The target is an ABM domain-containing protein from Gammaproteobacteria, and the sequence used here may be just one domain of it. The binder is a nanobody (VHH) of 121 residues.

Target sequence: MIIVHGTFPIRSEVRDDAISLMREMVMASRSEHGCVSYEFYVGLTDPNTLLLFQEWESVEALQGHYETDHMEDFLKALPEVLDGEISTRRYEVCSSQDDELDEEDDLMAPPSTPERKDRIIH

Starting nanobody: QVQLQESGGGLEQPGGSLRLSCATSGVSLRILAEGWYRQAPGKQRELVATFFSDGTTLYADFVEGRFTISRDNAKNTVYLQMNGLRPEDTAVYYCHAIVLDLEEPALLAYWGQGTQVTVSS

The predicted pose of the binder on its target:
Amino acid sequence: MIIVHGTFPIRSEVRDDAISLMREMVMASRSEHGCVSYEFYVGLTDPNTLLLFQEWESVEALQGHYETDHMEDFLKALPEVLDGEISTRRYEVCSSQDDELDEEDDLMAPPSTPERKDRIIH
Amino acid sequence: QVQLQESGGGLEQPGGSLRLSCATSGVSLRILAEGWYRQAPGKQRELVATFFSDGTTLYADFVEGRFTISRDNAKNTVYLQMNGLRPEDTAVYYCHAIVLDLEEPALLAYWGQGTQVTVSS
Repeated sequence: MIIVHGTFPIRSEVRDDAISLMREMVMASRSEHGCVSYEFYVGLTDPNTLLLFQEWESVEALQGHYETDHMEDFLKALPEVLDGEISTRRYEVCSSQDDELDEEDDLMAPPSTPERKDRIIH
Repeated sequence: QVQLQESGGGLEQPGGSLRLSCATSGVSLRILAEGWYRQAPGKQRELVATFFSDGTTLYADFVEGRFTISRDNAKNTVYLQMNGLRPEDTAVYYCHAIVLDLEEPALLAYWGQGTQVTVSS
């Protein structure tokens, strides 16, 4: 699983347009094959810096995301709303199943077995 | 990592011309968009022009056909040809790039340090 987050500083004068752009990107991206989650969040101490948080099943799914028509539409609109550098980090989450092959024969991967390495979240 | 190096700013008279240059370096990056923003004293930064990787361009309305953005792929350099300069064009001009990291796919954006353009009245 691939986790990507990045910060998007936006111009305050076009904040409503930027939010509309981001909302459409969220809706289109969530429909993609291999998209686990995709959302923009508003910063509490800087409401003009948006955090994009995204989770993808594979690197191939993420590569496909950058080739979609809605990505091209997003990139064409982005210069009019962007007000600084986009800072992005990518994490590859290793499954605990590979490390747990020695565990019990009831090795099911229940949804409640969140193997999160500190590379992400909170 | 990407570095943007700007040049070509300076002092000019109204109706004059300047050509801004921005050289981009970065070995494993796909450049998706490159362009120019400007910031005048007391104002927020605003888009001037963008050159997209498919060869299409975007200009702000205030450009009014006076500026032309172009790219020399051999030099990895984008140019802003600024003609018909007005005192209102006085600002710091920032080169900007939106890129895709090919090795670790991620969208990134970088800014130059800026070059001063001054149009005397």

Residues are numbered sequentially along each chain, not by an antibody scheme. Every structure and outcome here is predicted by computer, and no binding has been measured.

The site spans helices and strands. The nanobody's CDR2 and nearby framework face a helical stretch carrying the target's E72, L75, K76, P79 and E80. CDR3 reaches from the target's helical Q63 and Y66 to its strand residues F8, I86 and T88.

## Mutant 1

Q: What happens when the nanobody's CDR3 takes the substitution L107I?

A: It comes out far behind the starting design in the prediction. L107 rests against the target's F8, and its backbone hydrogen-bonds to the target's Y66 and T88. With isoleucine, no reliable binding arrangement is found. The two residues are equal in size, but isoleucine branches next to the backbone, so shape probably matters here as well as hydrophobicity.

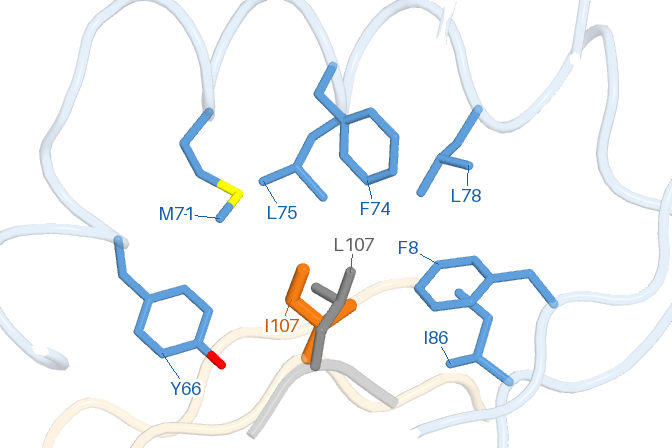
L107I near the target's F8, Y66 and L75, with the old side chain in gray, the new one in orange and target residues in blue. In every panel, a dashed line is a polar contact in that particular model; the text goes by what most predictions agree on, which may be fewer bonds.

## Mutant 2

Q: How does the design respond to T56F in CDR2?

A: This mutant falls far behind in the prediction. The nanobody's T56 hydrogen-bonds to the target's K76, whereas the phenylalanine version cannot be placed on the target with confidence. Phenylalanine removes the hydroxyl and adds a bulky ring beside a charged residue, and either could be responsible.

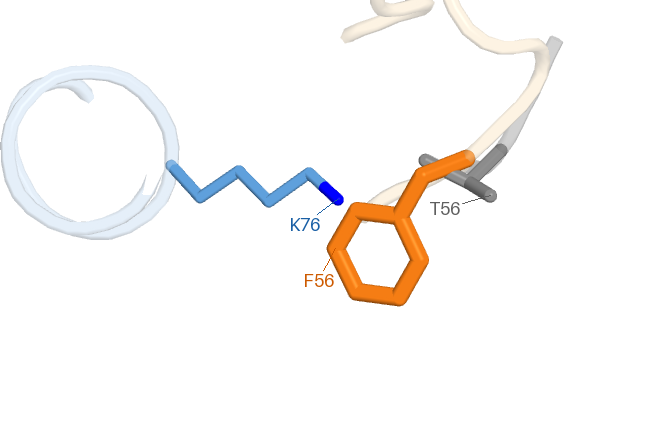
T56F beside the target's K76.

## Mutant 3

Q: What comes of combining F52D in CDR2 with L107I in CDR3?

A: The pair comes out far behind, with no dependable model of the complex. The nanobody's F52 normally lies against the target's K76 and P79, and aspartate replaces that broad nonpolar surface with a small charged group. However, L107I causes a similar setback alone, so the effect of F52D remains unknown.

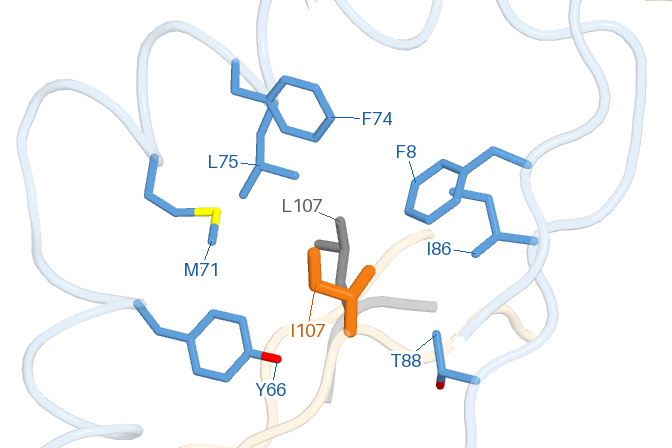
The L107I substitution of this pair, near the target's F8, Y66 and T88.

## Mutant 4

Q: Where does L108F, in CDR3, leave the design?

A: It comes out ahead in the prediction and becomes the best design so far. Both leucine and phenylalanine touch the target's strand residue T88, so no new partner explains the gain. The flat ring may simply cover the strand's surface better. F108 is carried forward.

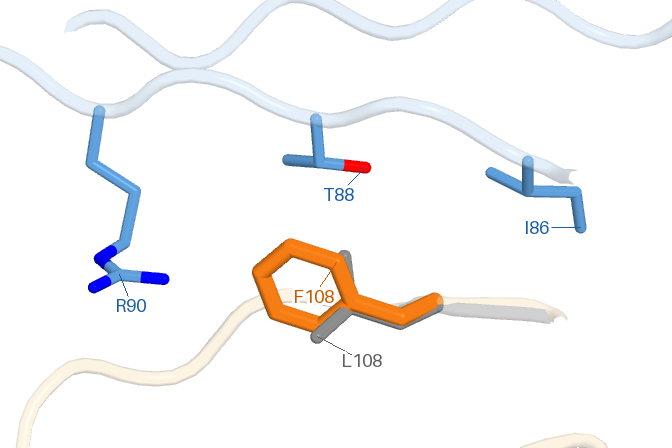
L108F with the target's I86, T88 and R90.

## Mutant 5

Q: How do T50I and F52Y fare together in CDR2?

A: They land far behind the best design so far. I50 keeps threonine's contact with the target's P79. Y52 still touches the target's K76 and adds a hydrogen bond to its backbone, but loses the P79 contact that phenylalanine makes. Elsewhere, the nanobody's L47 parts from P79, and its L107 from the target's Y66. Looser packing around the proline may outweigh the new bond, though neither substitution can be blamed individually.

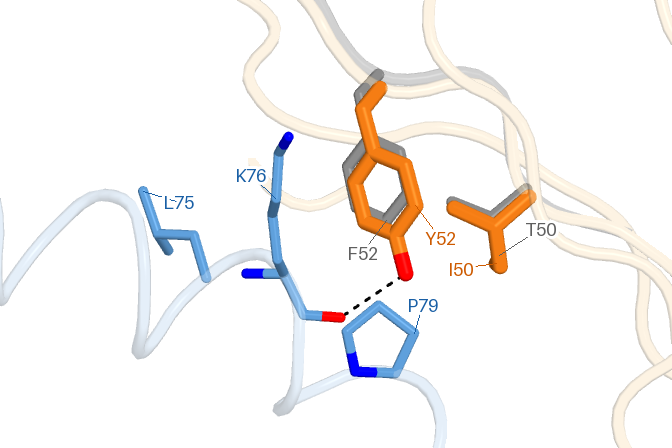
T50I and F52Y near the target's L75, K76 and P79.

## Mutant 6

Q: What about F52W with D54L, both in CDR2?

A: The prediction puts this mutant far behind and settles on no trustworthy complex. Tryptophan enlarges the ring that lies against the target's K76 and P79. Leucine removes D54's possible repulsion with the target's E72, but also its salt bridge to K76. Crowding, the missing charge pair or both could account for the result.

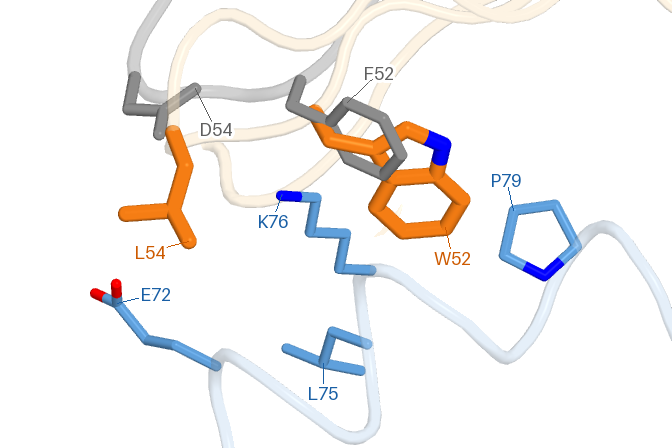
F52W and D54L facing the target's E72, L75, K76 and P79.

## Mutant 7

Q: What does E104L do in CDR3?

A: It moves the design ahead in the prediction. In the best design so far, E104 lies against the target's R90, forms a salt bridge with it and hydrogen-bonds to it through the backbone. Leucine retains only the backbone bond, so the contacts do not explain the improvement. One possibility is that an exposed salt bridge adds little, while dropping a negative charge helps against an acidic target. L104 is kept alongside F108.

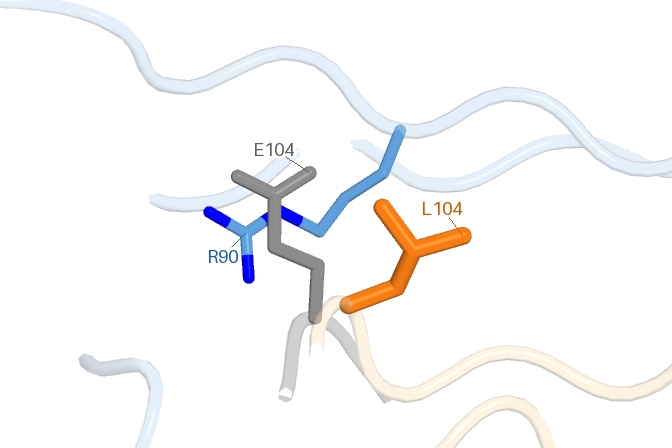
E104L next to the target's R90.

## Mutant 8

Q: What is the effect of L32Q in CDR1?

A: It comes out about level with the best design so far and is not kept. Glutamine touches the target's L75 just as leucine does. This contact appears to tolerate a polar side chain of similar size.

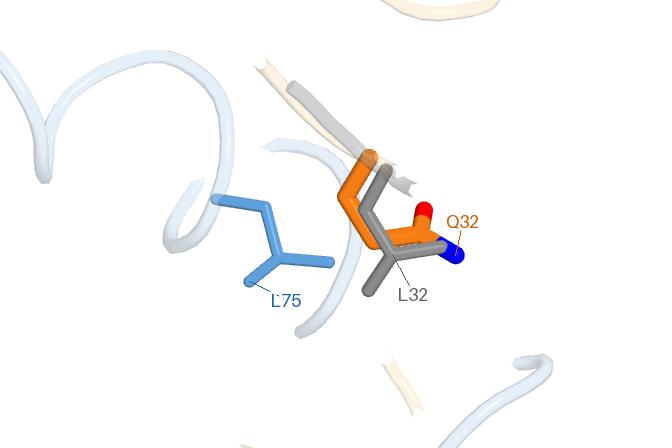
L32Q beside the target's L75.

## Mutant 9

Q: How does L58H, in CDR2, compare with the best design so far?

A: The two are roughly even in the prediction, and L58 stays. Leucine leans against the target's E80, and histidine keeps that contact while adding a hydrogen bond to it. The bond may gain little because both groups could otherwise bond to water.

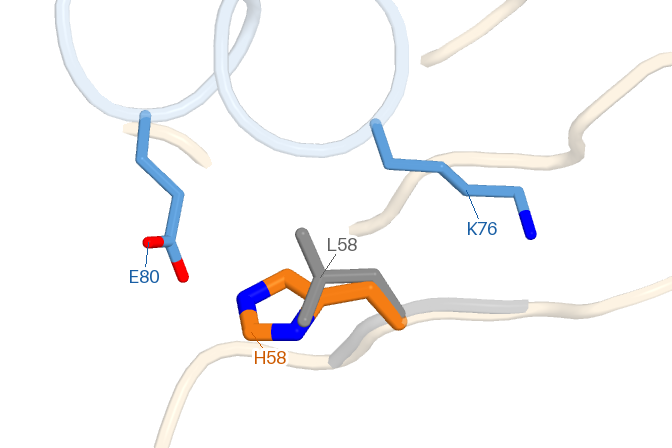
L58H near the target's K76 and E80.

## Mutant 10

Q: What follows from L100F in CDR3?

A: The mutant comes out far behind. Phenylalanine preserves leucine's contact with the target's Y66, and the nanobody's L104 even gains a contact with the target's R90. Nothing in these contacts accounts for the drop, although a rigid ring may fit beside Y66 less comfortably than leucine.

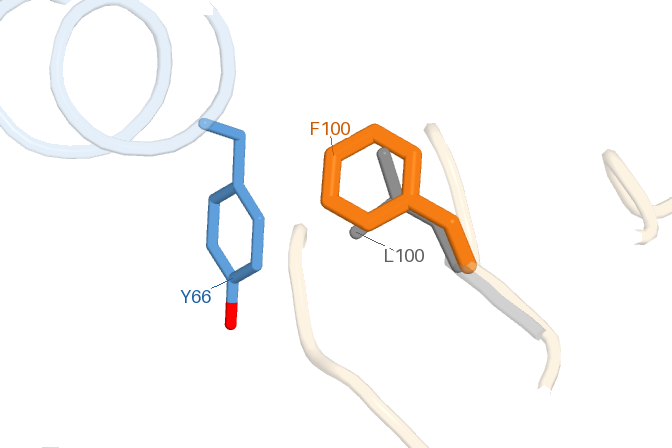
L100F against the target's Y66.

## Mutant 11

Q: And how does L100W fare at the same position?

A: It too ends up far behind in the prediction. Tryptophan extends beyond the target's Y66 to L62 and Q63. Meanwhile, the nanobody's P105 loses its contacts with L62 and Y66, and the backbone of its R45 loses a hydrogen bond to the target's R11. The large ring seems to compete with its own loop for the same helical surface.

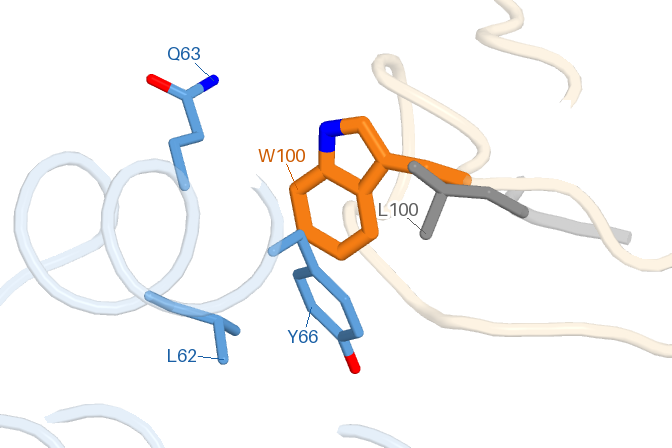
L100W with the target's L62, Q63 and Y66.

## Mutant 12

Q: What happens with L100M?

A: This mutant comes out about even, so the design retains L100. Methionine maintains the contact with the target's Y66, and the nanobody's L104 picks up one with the target's V59. Taken together, the substitutions at position 100 suggest room for a flexible, nonaromatic side chain but not for a ring.

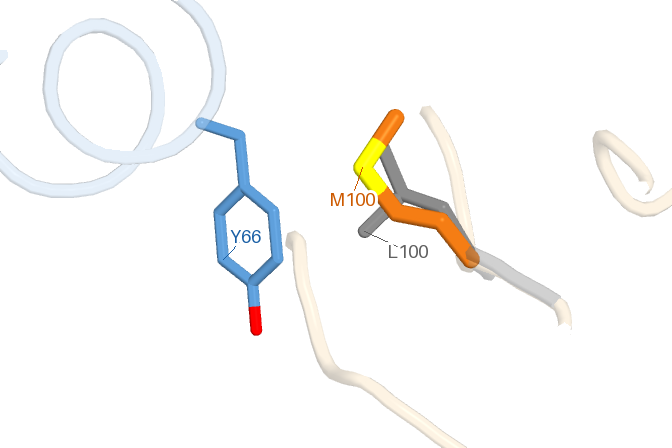
L100M beside the target's Y66.

## Mutant 13

Q: How does the design take L32I in CDR1?

A: It comes out neither clearly ahead nor behind, and is not adopted. Isoleucine still meets the target's L75, and the framework's Y37 gains a hydrogen bond to the backbone of the target's L82. With glutamine also tolerated, position 32 looks undemanding among medium-sized residues.

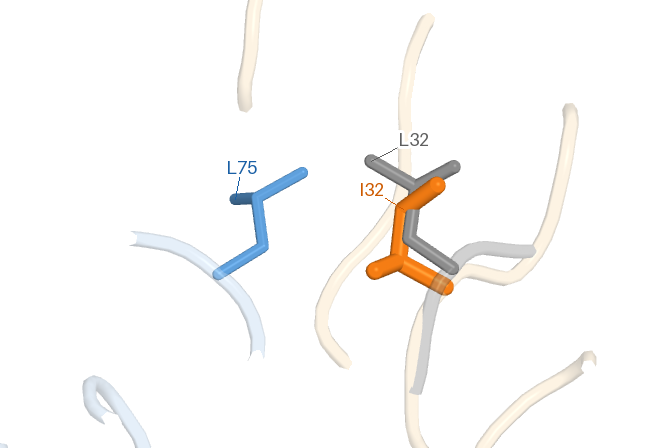
L32I next to the target's L75.

## Mutant 14

Q: What results from pairing D54I with L58M in CDR2?

A: The prediction leaves this mutant far behind, without a convincing placement on the target. Isoleucine cannot make D54's salt bridge to the target's K76, and methionine alters the side chain that meets the target's E80. Both mutants that make position 54 hydrophobic fare badly, which hints that the aspartate matters despite the target's nearby E72. Each has a second substitution, however, so this remains an inference.

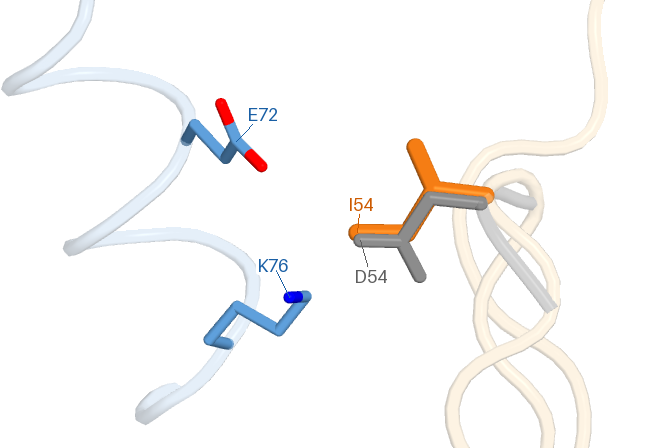
D54I near the target's E72 and K76, with the mutant laid onto the earlier design's pose.

## Mutant 15

Q: Where does A109I, in CDR3, take the design?

A: It comes out far behind. A109 sits against the target's E85 and I86 and forms a backbone-to-backbone hydrogen bond with I86. Isoleucine still touches I86 and reaches I121 in the target's tail, but the E85 contact and the hydrogen bond disappear. The nanobody shifts, separating its Q44, R45 and T50 from the target's E13, R11 and P79, respectively. A small side chain probably lets the two backbones approach closely enough to pair.

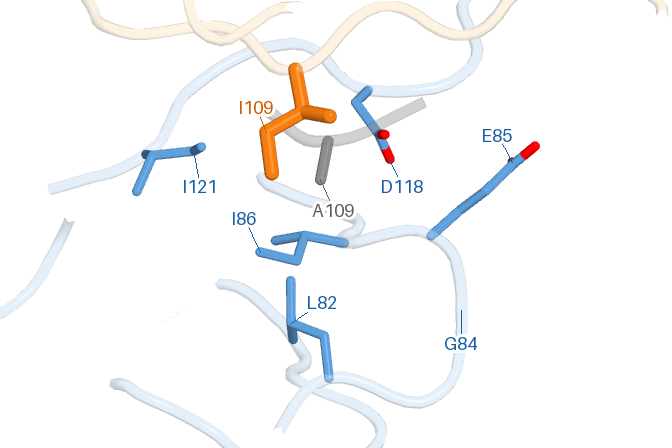
A109I among the target's G84, E85, I86 and I121.

## Mutant 16

Q: What does L107P do in CDR3?

A: It drops far behind in the prediction, and the complex becomes too uncertain to interpret. In the best design so far, L107 nestles against the target's F8, Y66 and L75, with backbone hydrogen bonds to Y66 and T88. Proline has a shorter reach, restricts the backbone and lacks an amide hydrogen to donate. Like isoleucine, it may disturb a fit that depends on both side chain and backbone.

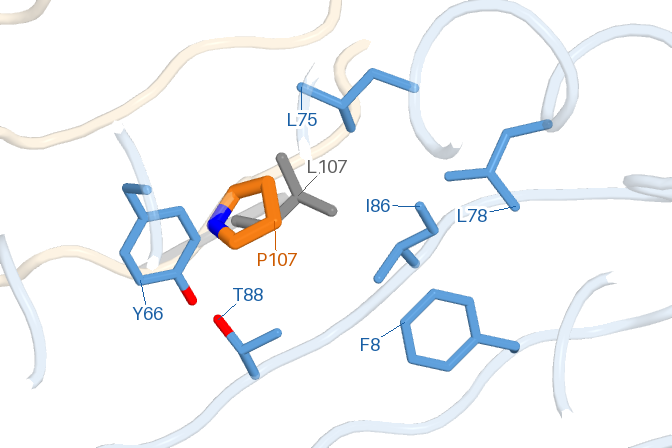
L107P near the target's F8, Y66, L75 and T88.

## Mutant 17

Q: How do the neighboring CDR3 substitutions P105L and A106L fare?

A: Together they come out ahead in the prediction, and both are kept. P105 touches the target's L62, Q63 and Y66, while L105 keeps the first two and meets Y66 through a backbone hydrogen bond instead. A106 touches only the target's T88, whereas L106 also reaches V4, R89 and R90. The nanobody's L107 gives up its side-chain contact with Y66. Fuller coverage of the strands and a backbone free to donate a hydrogen bond could both help, but their contributions cannot be separated.

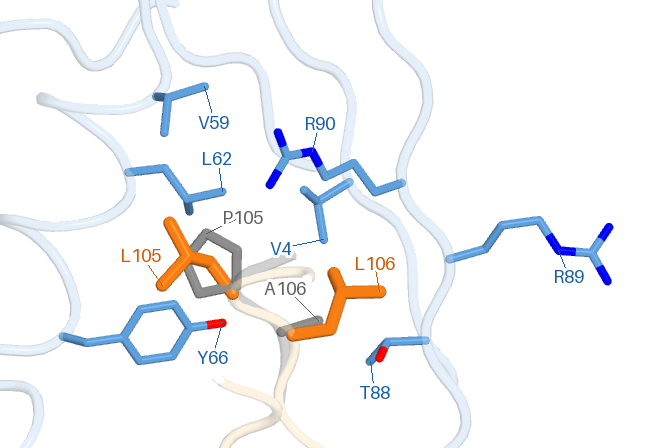
P105L and A106L with the target's V4, L62, Y66, T88, R89 and R90.

## What the predictions favor

The best design overall is mutant 17, which carries E104L, P105L, A106L and L108F. It comes out far ahead of the starting nanobody in the prediction, with a confidently modelled interface.

Final nanobody: QVQLQESGGGLEQPGGSLRLSCATSGVSLRILAEGWYRQAPGKQRELVATFFSDGTTLYADFVEGRFTISRDNAKNTVYLQMNGLRPEDTAVYYCHAIVLDLELLLLFAYWGQGTQVTVSS

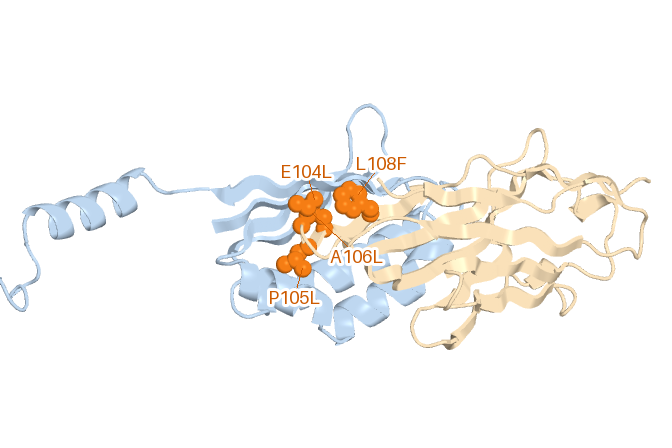
The final complex, with the target in pale blue, the nanobody in pale orange and the side chains that differ from the start as orange spheres.

The predictions favor a hydrophobic CDR3 whose backbone hydrogen-bonds to the target's Y66, I86, T88 and R90. They prefer leucine to glutamate at nanobody position 104, leucines together at 105 and 106, and phenylalanine at 108 over the target's T88. Other CDR3 positions seem to need a precise fit: leucine at 107 against the target's F8 and L75, a small alanine at 109 against its I86, and leucine or methionine at 100 beside its Y66.

Around the target's K76 and P79, the predictions favor the nanobody's original T50, F52, D54 and T56, which supply nonpolar cover for the proline and polar partners near the lysine. Only T56 is changed in isolation, so the case for the others is less certain. Nanobody positions 32 and 58 offer some freedom.

The substitutions to avoid are aromatic rings at nanobody position 100, phenylalanine at 56, isoleucine or proline at 107, and isoleucine at 109. Added hydrophobic bulk appears to help only where the target has room for it and the backbone hydrogen bonds survive.